# Mutating a nanobody against a bacterial pyrophosphokinase

The target is bacterial 2-amino-4-hydroxy-6-hydroxymethyldihydropteridine pyrophosphokinase.

Target sequence: MSNPVYFGLGSNLGDREENLASAITALGTHPEIHDLVSASFYQTQPVGNPDQPDFINTVIRYEVDCDPVQLLDITQRTETMLGRPRDHQSDAPRTIDIDILVFDDLIISTAELKIPHPRMAARRFVLVPLAEIAPDLVVPGWNQTVTDLLRLCPDKSRVVKYHLMKNA

Starting nanobody, numbered sequentially along the chain: EVQLLESGGGEVQPGGSLRLSCAASGFTEKVLAESWYRQAPGKQREWVSHILRSGKTMYAESVKGRFTISRDNAKNTLYLQMSSLRAEDTAVYYCARIPLNEAGIREVWGQGTLVTVKP

Co-folded model of the target and the binder:
Amino acid sequence: MSNPVYFGLGSNLGDREENLASAITALGTHPEIHDLVSASFYQTQPVGNPDQPDFINTVIRYEVDCDPVQLLDITQRTETMLGRPRDHQSDAPRTIDIDILVFDDLIISTAELKIPHPRMAARRFVLVPLAEIAPDLVVPGWNQTVTDLLRLCPDKSRVVKYHLMKNA
Amino acid sequence: EVQLLESGGGEVQPGGSLRLSCAASGFTEKVLAESWYRQAPGKQREWVSHILRSGKTMYAESVKGRFTISRDNAKNTLYLQMSSLRAEDTAVYYCARIPLNEAGIREVWGQGTLVTVKP
């Protein structure tokens, strides 16, 4: 009945940890979205615009009882509620970014929705936290485990557990 | 061993008030969020309110203005002050926590406390 769905979450504006907590909890307010598993929070280097503040990123899994289009609507509304502008440049600072990474074993490629997320295999800030909670997940399309995708990932940017940086 | 224990439920007349408590034990460190949910017989569990580590609160529209979530960090206890209670508020109320740790965090749930609002 329910589908395991993995989400990438990121924030580099304002109280980044709070923004992630707000996004995780806001998703969980929907009765269709339940049974959270969360990776650690990571501090990561921004991609595309080096003048932006560092991100905090994580990956979470929820069980989801709705279809991918309904889920996309939920994630987009959540981003809007938490202050992400829809019409700004893709590399601008973000209060919150919520990406659907993997939706069960589905492959979807429409103008509005691409699942699995088309850039996840090239993003260490996605693959590191995803490997923490789902190292053996075989990602549809690539047909490789998350562990293998991380090993092959060309991105060498620094991804460091946020808790460790805060305590250092 | 982490545990959450709800208390404070009972019977109340329409328009009455109750205060629910959720005592936490065995948690070592920080939490991301603390929440109240409720489940009426035969219905899906529904979210009622949460409070984030920062103290920021949010409420379901059905309870906004009537319920207040709060916590006492020294007692490691979460509260839900319920007022202007209605028959529709009859449910088992659960508290939940999302702990902050290294990996594989799942929500932790209490066993629930019954609130009955008499017709």

Every structure here, and every gain, loss or tie in binding, is computed rather than measured.

## 1. K56R

The prediction suggests that K56R leaves affinity about where it was. In the binder's CDR2, lysine only grazes target E18 and S22, and arginine keeps the positive charge without engaging them any further. Elsewhere, binder I105 settles against target S38, while binder L52 and A103 lose their packing with target A21 and E132, respectively. The starting design remains the incumbent.

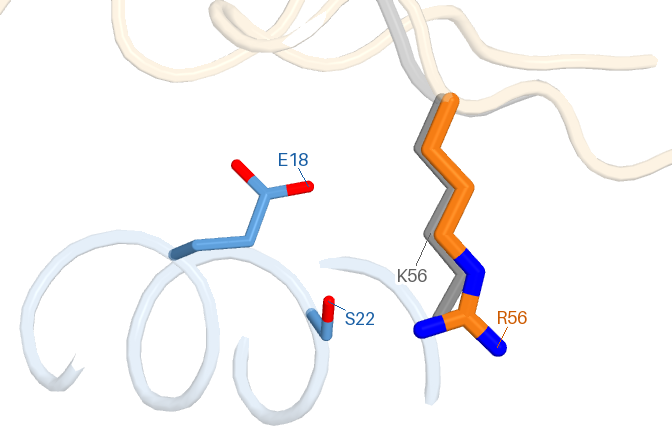
K56R beside target E18 and S22, with the old side chain in gray, the new one in orange and target residues in blue. Dashes in these pictures mark polar contacts in a single prediction; the text follows the consensus of the predictions, so the two can differ.

## 2. M58Y

For M58Y, the model expects binding to hold. The CDR2 methionine rests against target M81, whereas the more rigid tyrosine only skims target S22. Binder H50 gains a hydrogen bond to target T25, which may offset the lost nonpolar contact. The incumbent keeps M58.

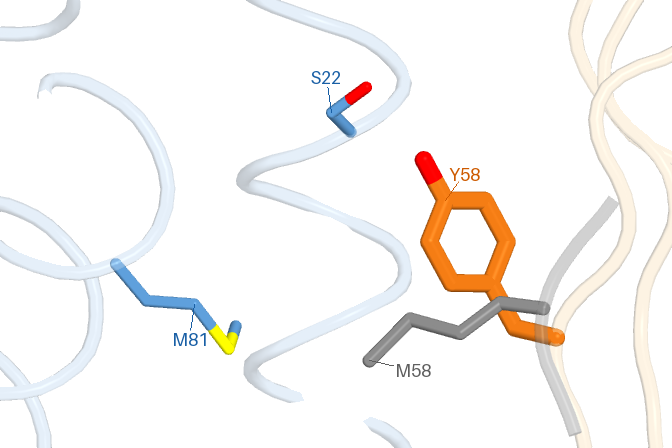
M58Y with target S22 and M81.

## 3. L52T

Following L52T, predicted binding is reduced. This CDR2 leucine lies across E18, A21 and S22 on a target helix. Threonine packs against E18 and hydrogen bonds to it, but gives up the other two. The new bond apparently cannot replace leucine's broader coverage, and L52 stays.

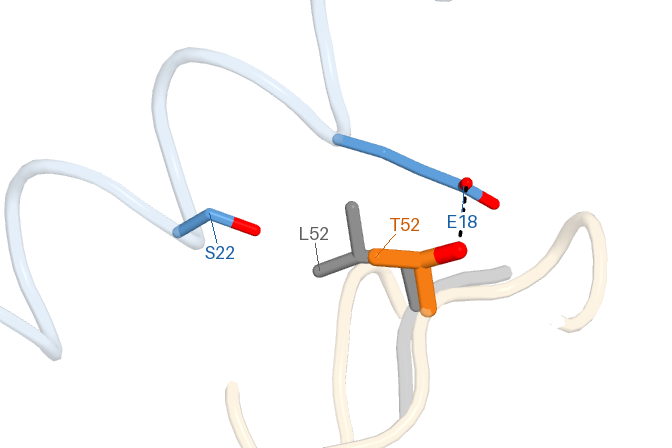
L52T with target E18 and S22, the old binder overlaid on the new pose.

## 4. K56Y

K56Y is predicted to be strongly unfavorable for binding. Lysine's faint contact with target E18 and S22 gives way to a tyrosine with no consistent partner. In CDR3, binder A103 loses its packing with target E132, and binder R106 parts from target V37 and R61, although binder K30 gains a salt bridge to target E17. Removing a positive charge near acidic E18 may hurt, which would fit arginine being tolerated, but the local contacts hardly explain so large a drop. K56 stays.

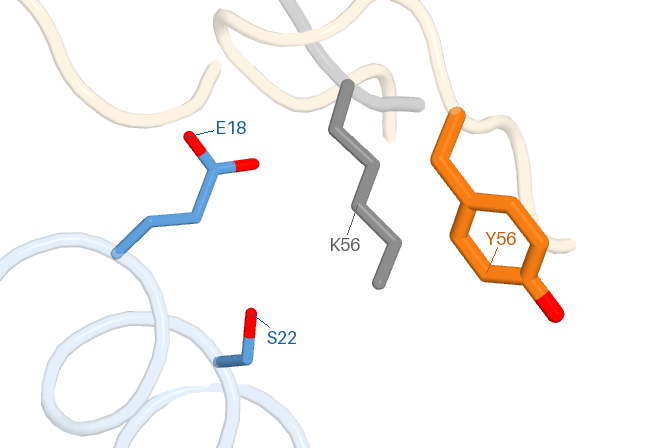
K56Y with target E18 and S22.

## 5. S54Y

In the model, S54Y appears to leave affinity lower. The small CDR2 serine hydrogen bonds to target E18, while tyrosine merely leans against it. A carboxylate is probably better served by a well-placed hydroxyl than by a ring, and the candidate is dropped.

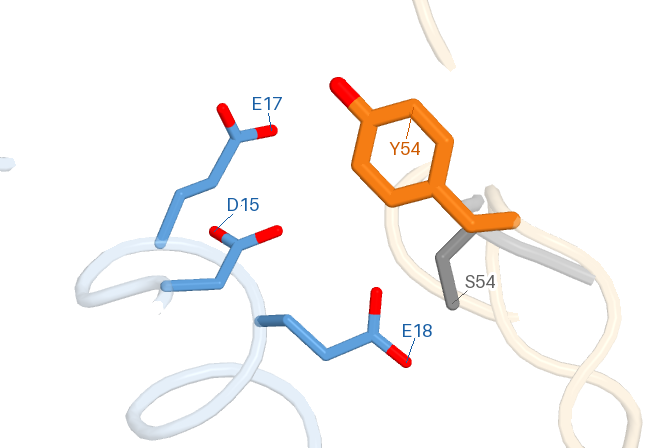
S54Y with target D15, E17 and E18.

## 6. R106Q

With R106Q, binding is expected to hold. The CDR3 arginine packs against target V37 but sits near another positive charge, target R61. Glutamine keeps the packing and removes that pairing. Binder E102 and G104 gain backbone hydrogen bonds to target K161 and E132, respectively, while binder A103 loses its packing with E132. These changes seem to balance, and the mutation is not kept.

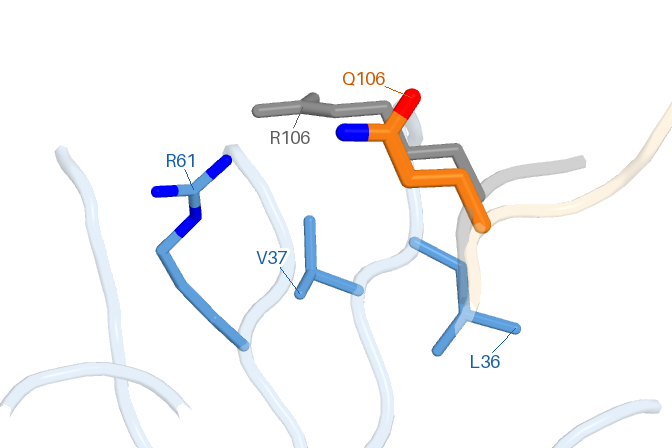
R106Q with target L36, V37 and R61.

## 7. K30R

After K30R, computed binding is enhanced. The CDR1 lysine makes only glancing contact with target K166, whereas arginine forms a salt bridge with target E17. Its longer reach and broad guanidinium group plausibly suit this helical glutamate. The K30R candidate becomes the incumbent.

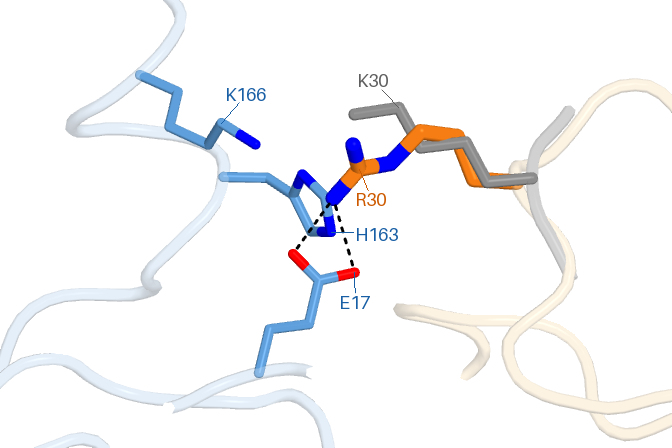
K30R with target E17, H163 and K166.

## 8. A33V

A33V is unfavorable for modelled binding. The CDR1 alanine scarcely reaches target T25, and valine packs against both target A21 and T25. Binder S54 also gains a backbone hydrogen bond to target E18. However, binder L52 loses its packing with target S22, as does binder I98 with target L36. The branched side chain may make room for itself at its neighbors' expense, and A33 stays.

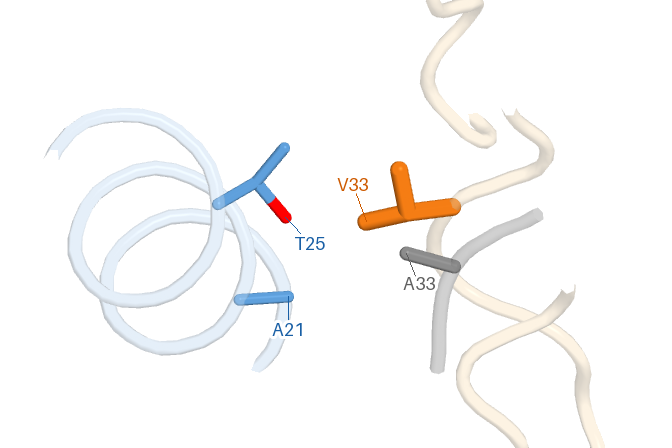
A33V with target A21 and T25.

## 9. L52I

It would seem from the prediction that L52I lowers affinity. In the incumbent, leucine contacts target E18 and S22; isoleucine keeps E18 but trades S22 for T25. Like threonine, it branches next to the backbone and loses S22, suggesting that shape matters here beyond hydrophobicity. Leucine is retained.

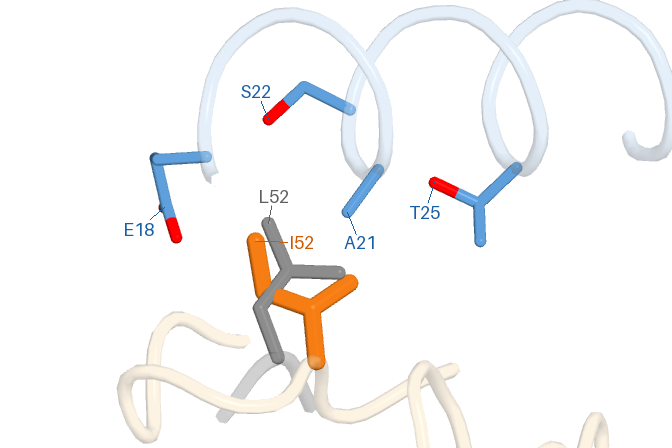
L52I with target E18, A21, S22 and T25.

## 10. R106Q on the K30R background

For R106Q, now alongside R30, the model expects binding to fall. Glutamine again removes the positive charge near target R61, but this time it only brushes target V37. Losing that packing may explain why a previously neutral mutation now carries a cost. R106 stays.

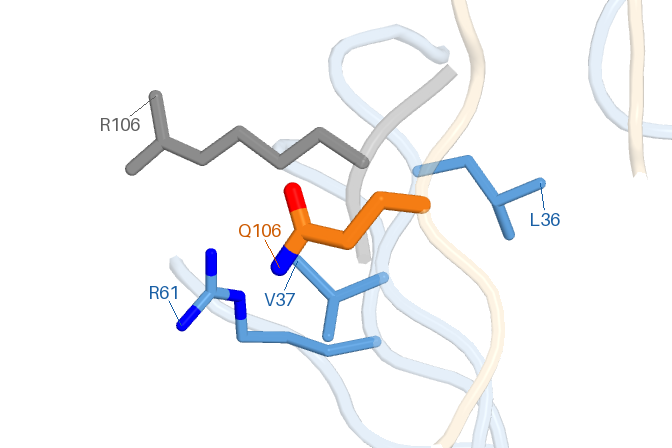
R106Q beside target L36, V37 and R61.

## 11. L32F

Following L32F, modelled binding is weaker. The CDR1 leucine spans target A21 on the helix and F41 in a loop, while phenylalanine holds only A21. The rigid ring probably fits this space less well, and the candidate is set aside.

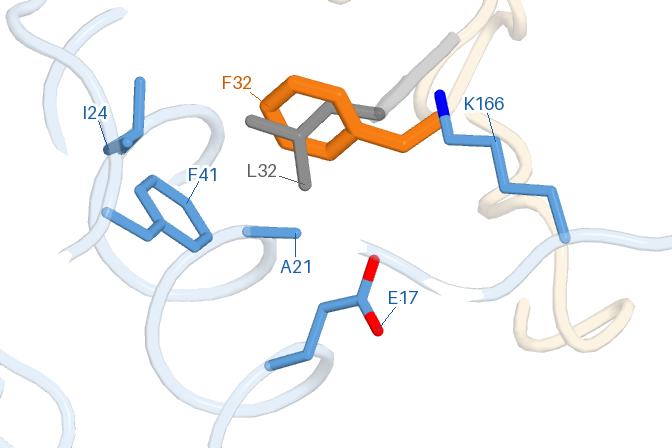
L32F with target E17, A21, I24, F41 and K166.

## 12. A103V

A103V is computed to be neutral for binding. The CDR3 alanine lightly touches target E132, and valine adds equally faint contacts with target S38 and S40. The extra methyl groups appear to find nothing firm to rest on, and the incumbent stands.

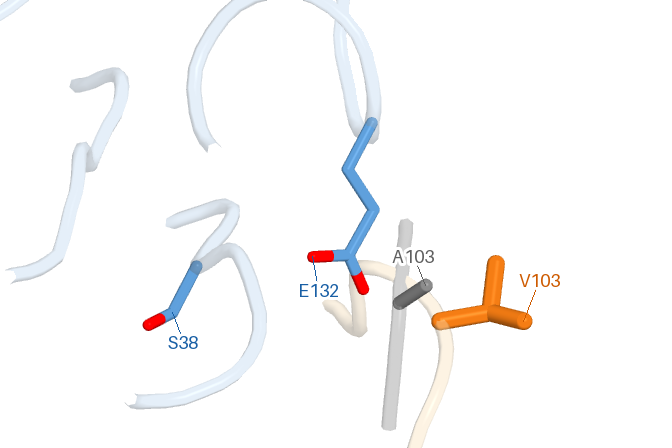
A103V with target S38 and E132.

## 13. E107F

The prediction suggests that E107F leaves affinity higher. Both side chains at this CDR3 position lie against target L36, but an aromatic ring is a more natural partner for leucine than a charged glutamate is, which may account for the gain.

The wider interface shifts too. Binder R30 and I105 gain packing with target E17 and I24, respectively, and binder S54 adds a backbone hydrogen bond to target E18. Binder L32, I98 and R106 lose their respective packing with target F41, L36 and V37. The incumbent is now K30R/E107F.

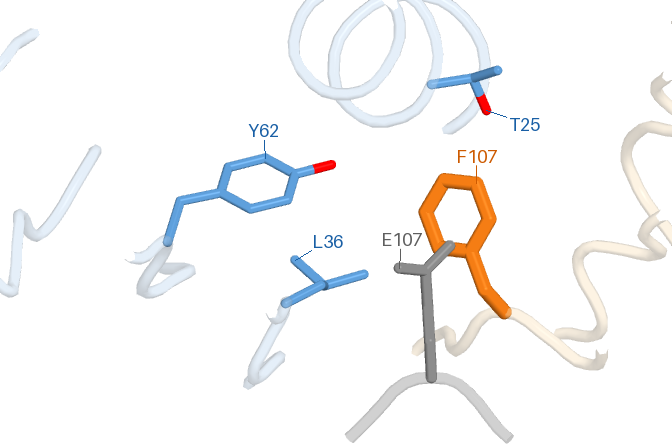
E107F with target T25, L36 and Y62.

## 14. S54K

For S54K, the model expects binding to fall sharply. Lysine forms a salt bridge with target D15 and lies against target E18, but serine's hydrogen bonding to E18, including the backbone bond, disappears. Binder R30 and L100 also lose packing with target E17. As with tyrosine, a large side chain seems to spoil a close polar fit. S54 stays.

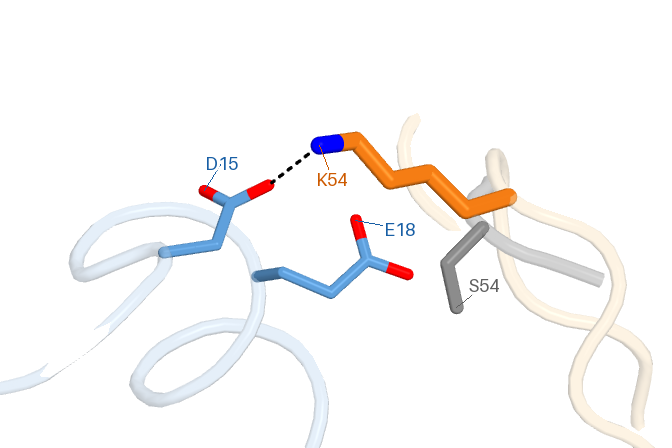
S54K with target D15 and E18.

## 15. A103G

After A103G, predicted binding is essentially unaltered. Alanine and glycine both skim the target loop at S38, A39 and S40. With valine also neutral, this side chain seems to contribute little. The incumbent keeps alanine.

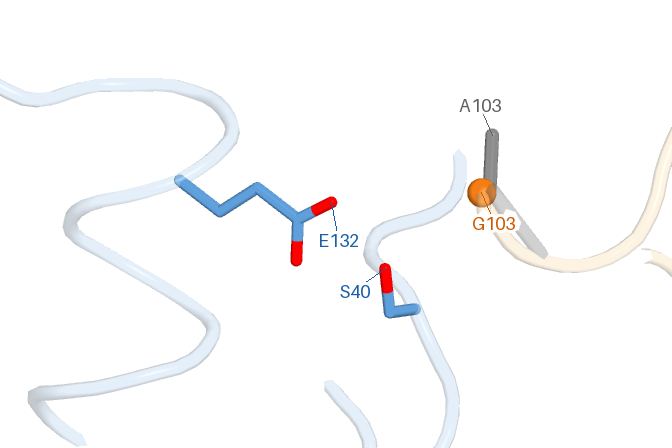
A103G with target S40 and E132.

## 16. L32M

L32M is predicted to be favorable for binding. In the incumbent, leucine rests on target E17 and A21; methionine keeps A21 and exchanges E17 for E18. Binder E102 gains a hydrogen bond to the backbone of target L164. Meanwhile, target E17 loses its packing with binder R30 and its salt bridge with binder R53, and binder L52 no longer packs against target E18.

A flexible, unbranched chain may follow the helix better than leucine or phenylalanine, though these mixed changes point to no single cause. K30R/L32M/E107F becomes the incumbent.

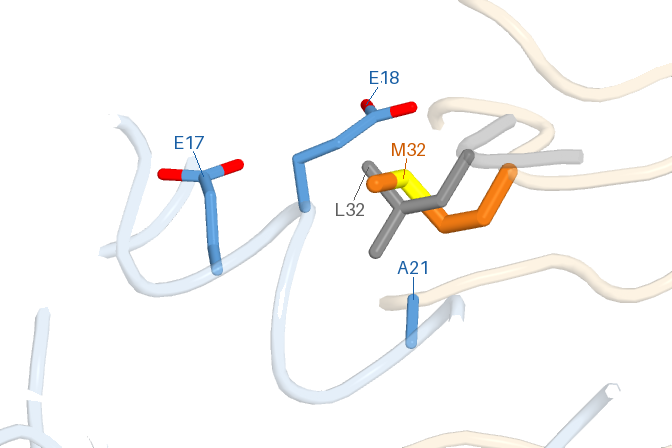
L32M with target E17, E18 and A21.

## 17. I105F

In the model, I105F appears to leave affinity lower. The CDR3 isoleucine contacts target A21 and I24 and makes a backbone hydrogen bond to target S38. Phenylalanine keeps all this and adds target L20 and F41, while binder I98 gains packing with target T25. The contacts do not explain the decline, although the ring may be too bulky. I105 stays.

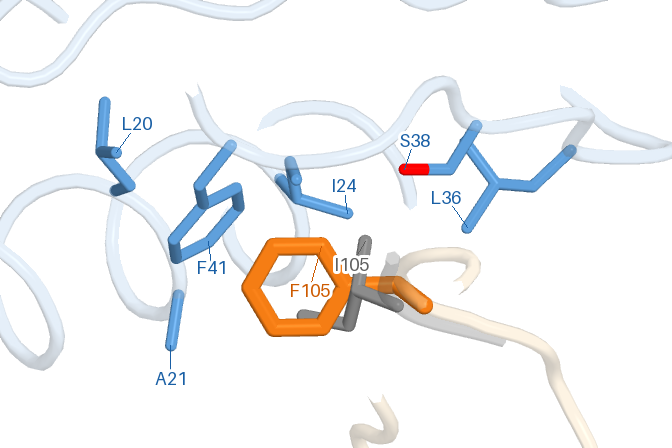
I105F with target L20, A21, I24, L36, S38 and F41.

## 18. I105L

With I105L, binding is expected to hold. Leucine preserves the contacts with target A21, I24 and S38 and also reaches target F41, while the binder's framework Q44 loses its hydrogen bond to target D65. A nonpolar side chain of the same size seems acceptable, and the incumbent is unchanged.

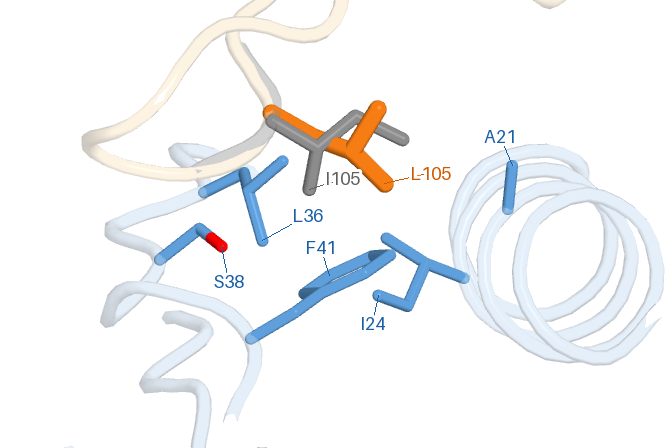
I105L with target A21, I24, L36, S38 and F41.

## What this target wants from a binder

The best design overall is K30R/L32M/E107F. It is predicted to bind far better than the starting nanobody, and its interface is modelled with confidence.

Final sequence: EVQLLESGGGEVQPGGSLRLSCAASGFTERVMAESWYRQAPGKQREWVSHILRSGKTMYAESVKGRFTISRDNAKNTLYLQMSSLRAEDTAVYYCARIPLNEAGIRFVWGQGTLVTVKP

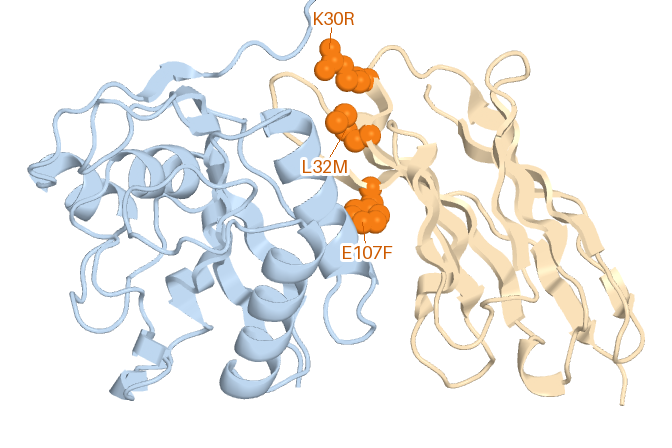
The final complex, with the target in pale blue, the binder in pale orange and the side chains changed by K30R/L32M/E107F as orange spheres.

At the acidic part of the target helix, the predictions favor arginine: binder R30 pairs with target E17, and binder R53 with target E18. Nearby, they favor nonpolar side chains of the right shape. These are a flexible methionine at binder position 32 against target E18 and A21, isoleucine or leucine at 105 against target A21 and I24, and phenylalanine at 107 against target L36.

The binder's CDR3 also hydrogen bonds to target loops, through I105 to S38 and through E102 to S40 and L164, while binder L100 rests on target F41 and L164. Binder W47, H50 and M58 pack against target T29, T25 and M81, and binder Y37 and Q44 hydrogen bond to target G28 and D65, respectively. Most of these supporting positions are never mutated, so their preferences remain untested.

On the binder, the predictions favor keeping alanine at 33, leucine at 52, serine at 54 and a positive charge at 56, while 103 tolerates glycine, alanine or valine. They argue against the aromatic rings tried at 32, 54, 56 and 105, against lysine at 54, and against branching next to the backbone at 33 or 52. Glutamine at 106 is neutral at best. An added contact or salt bridge does not reliably improve predicted binding, especially when it displaces an existing close fit.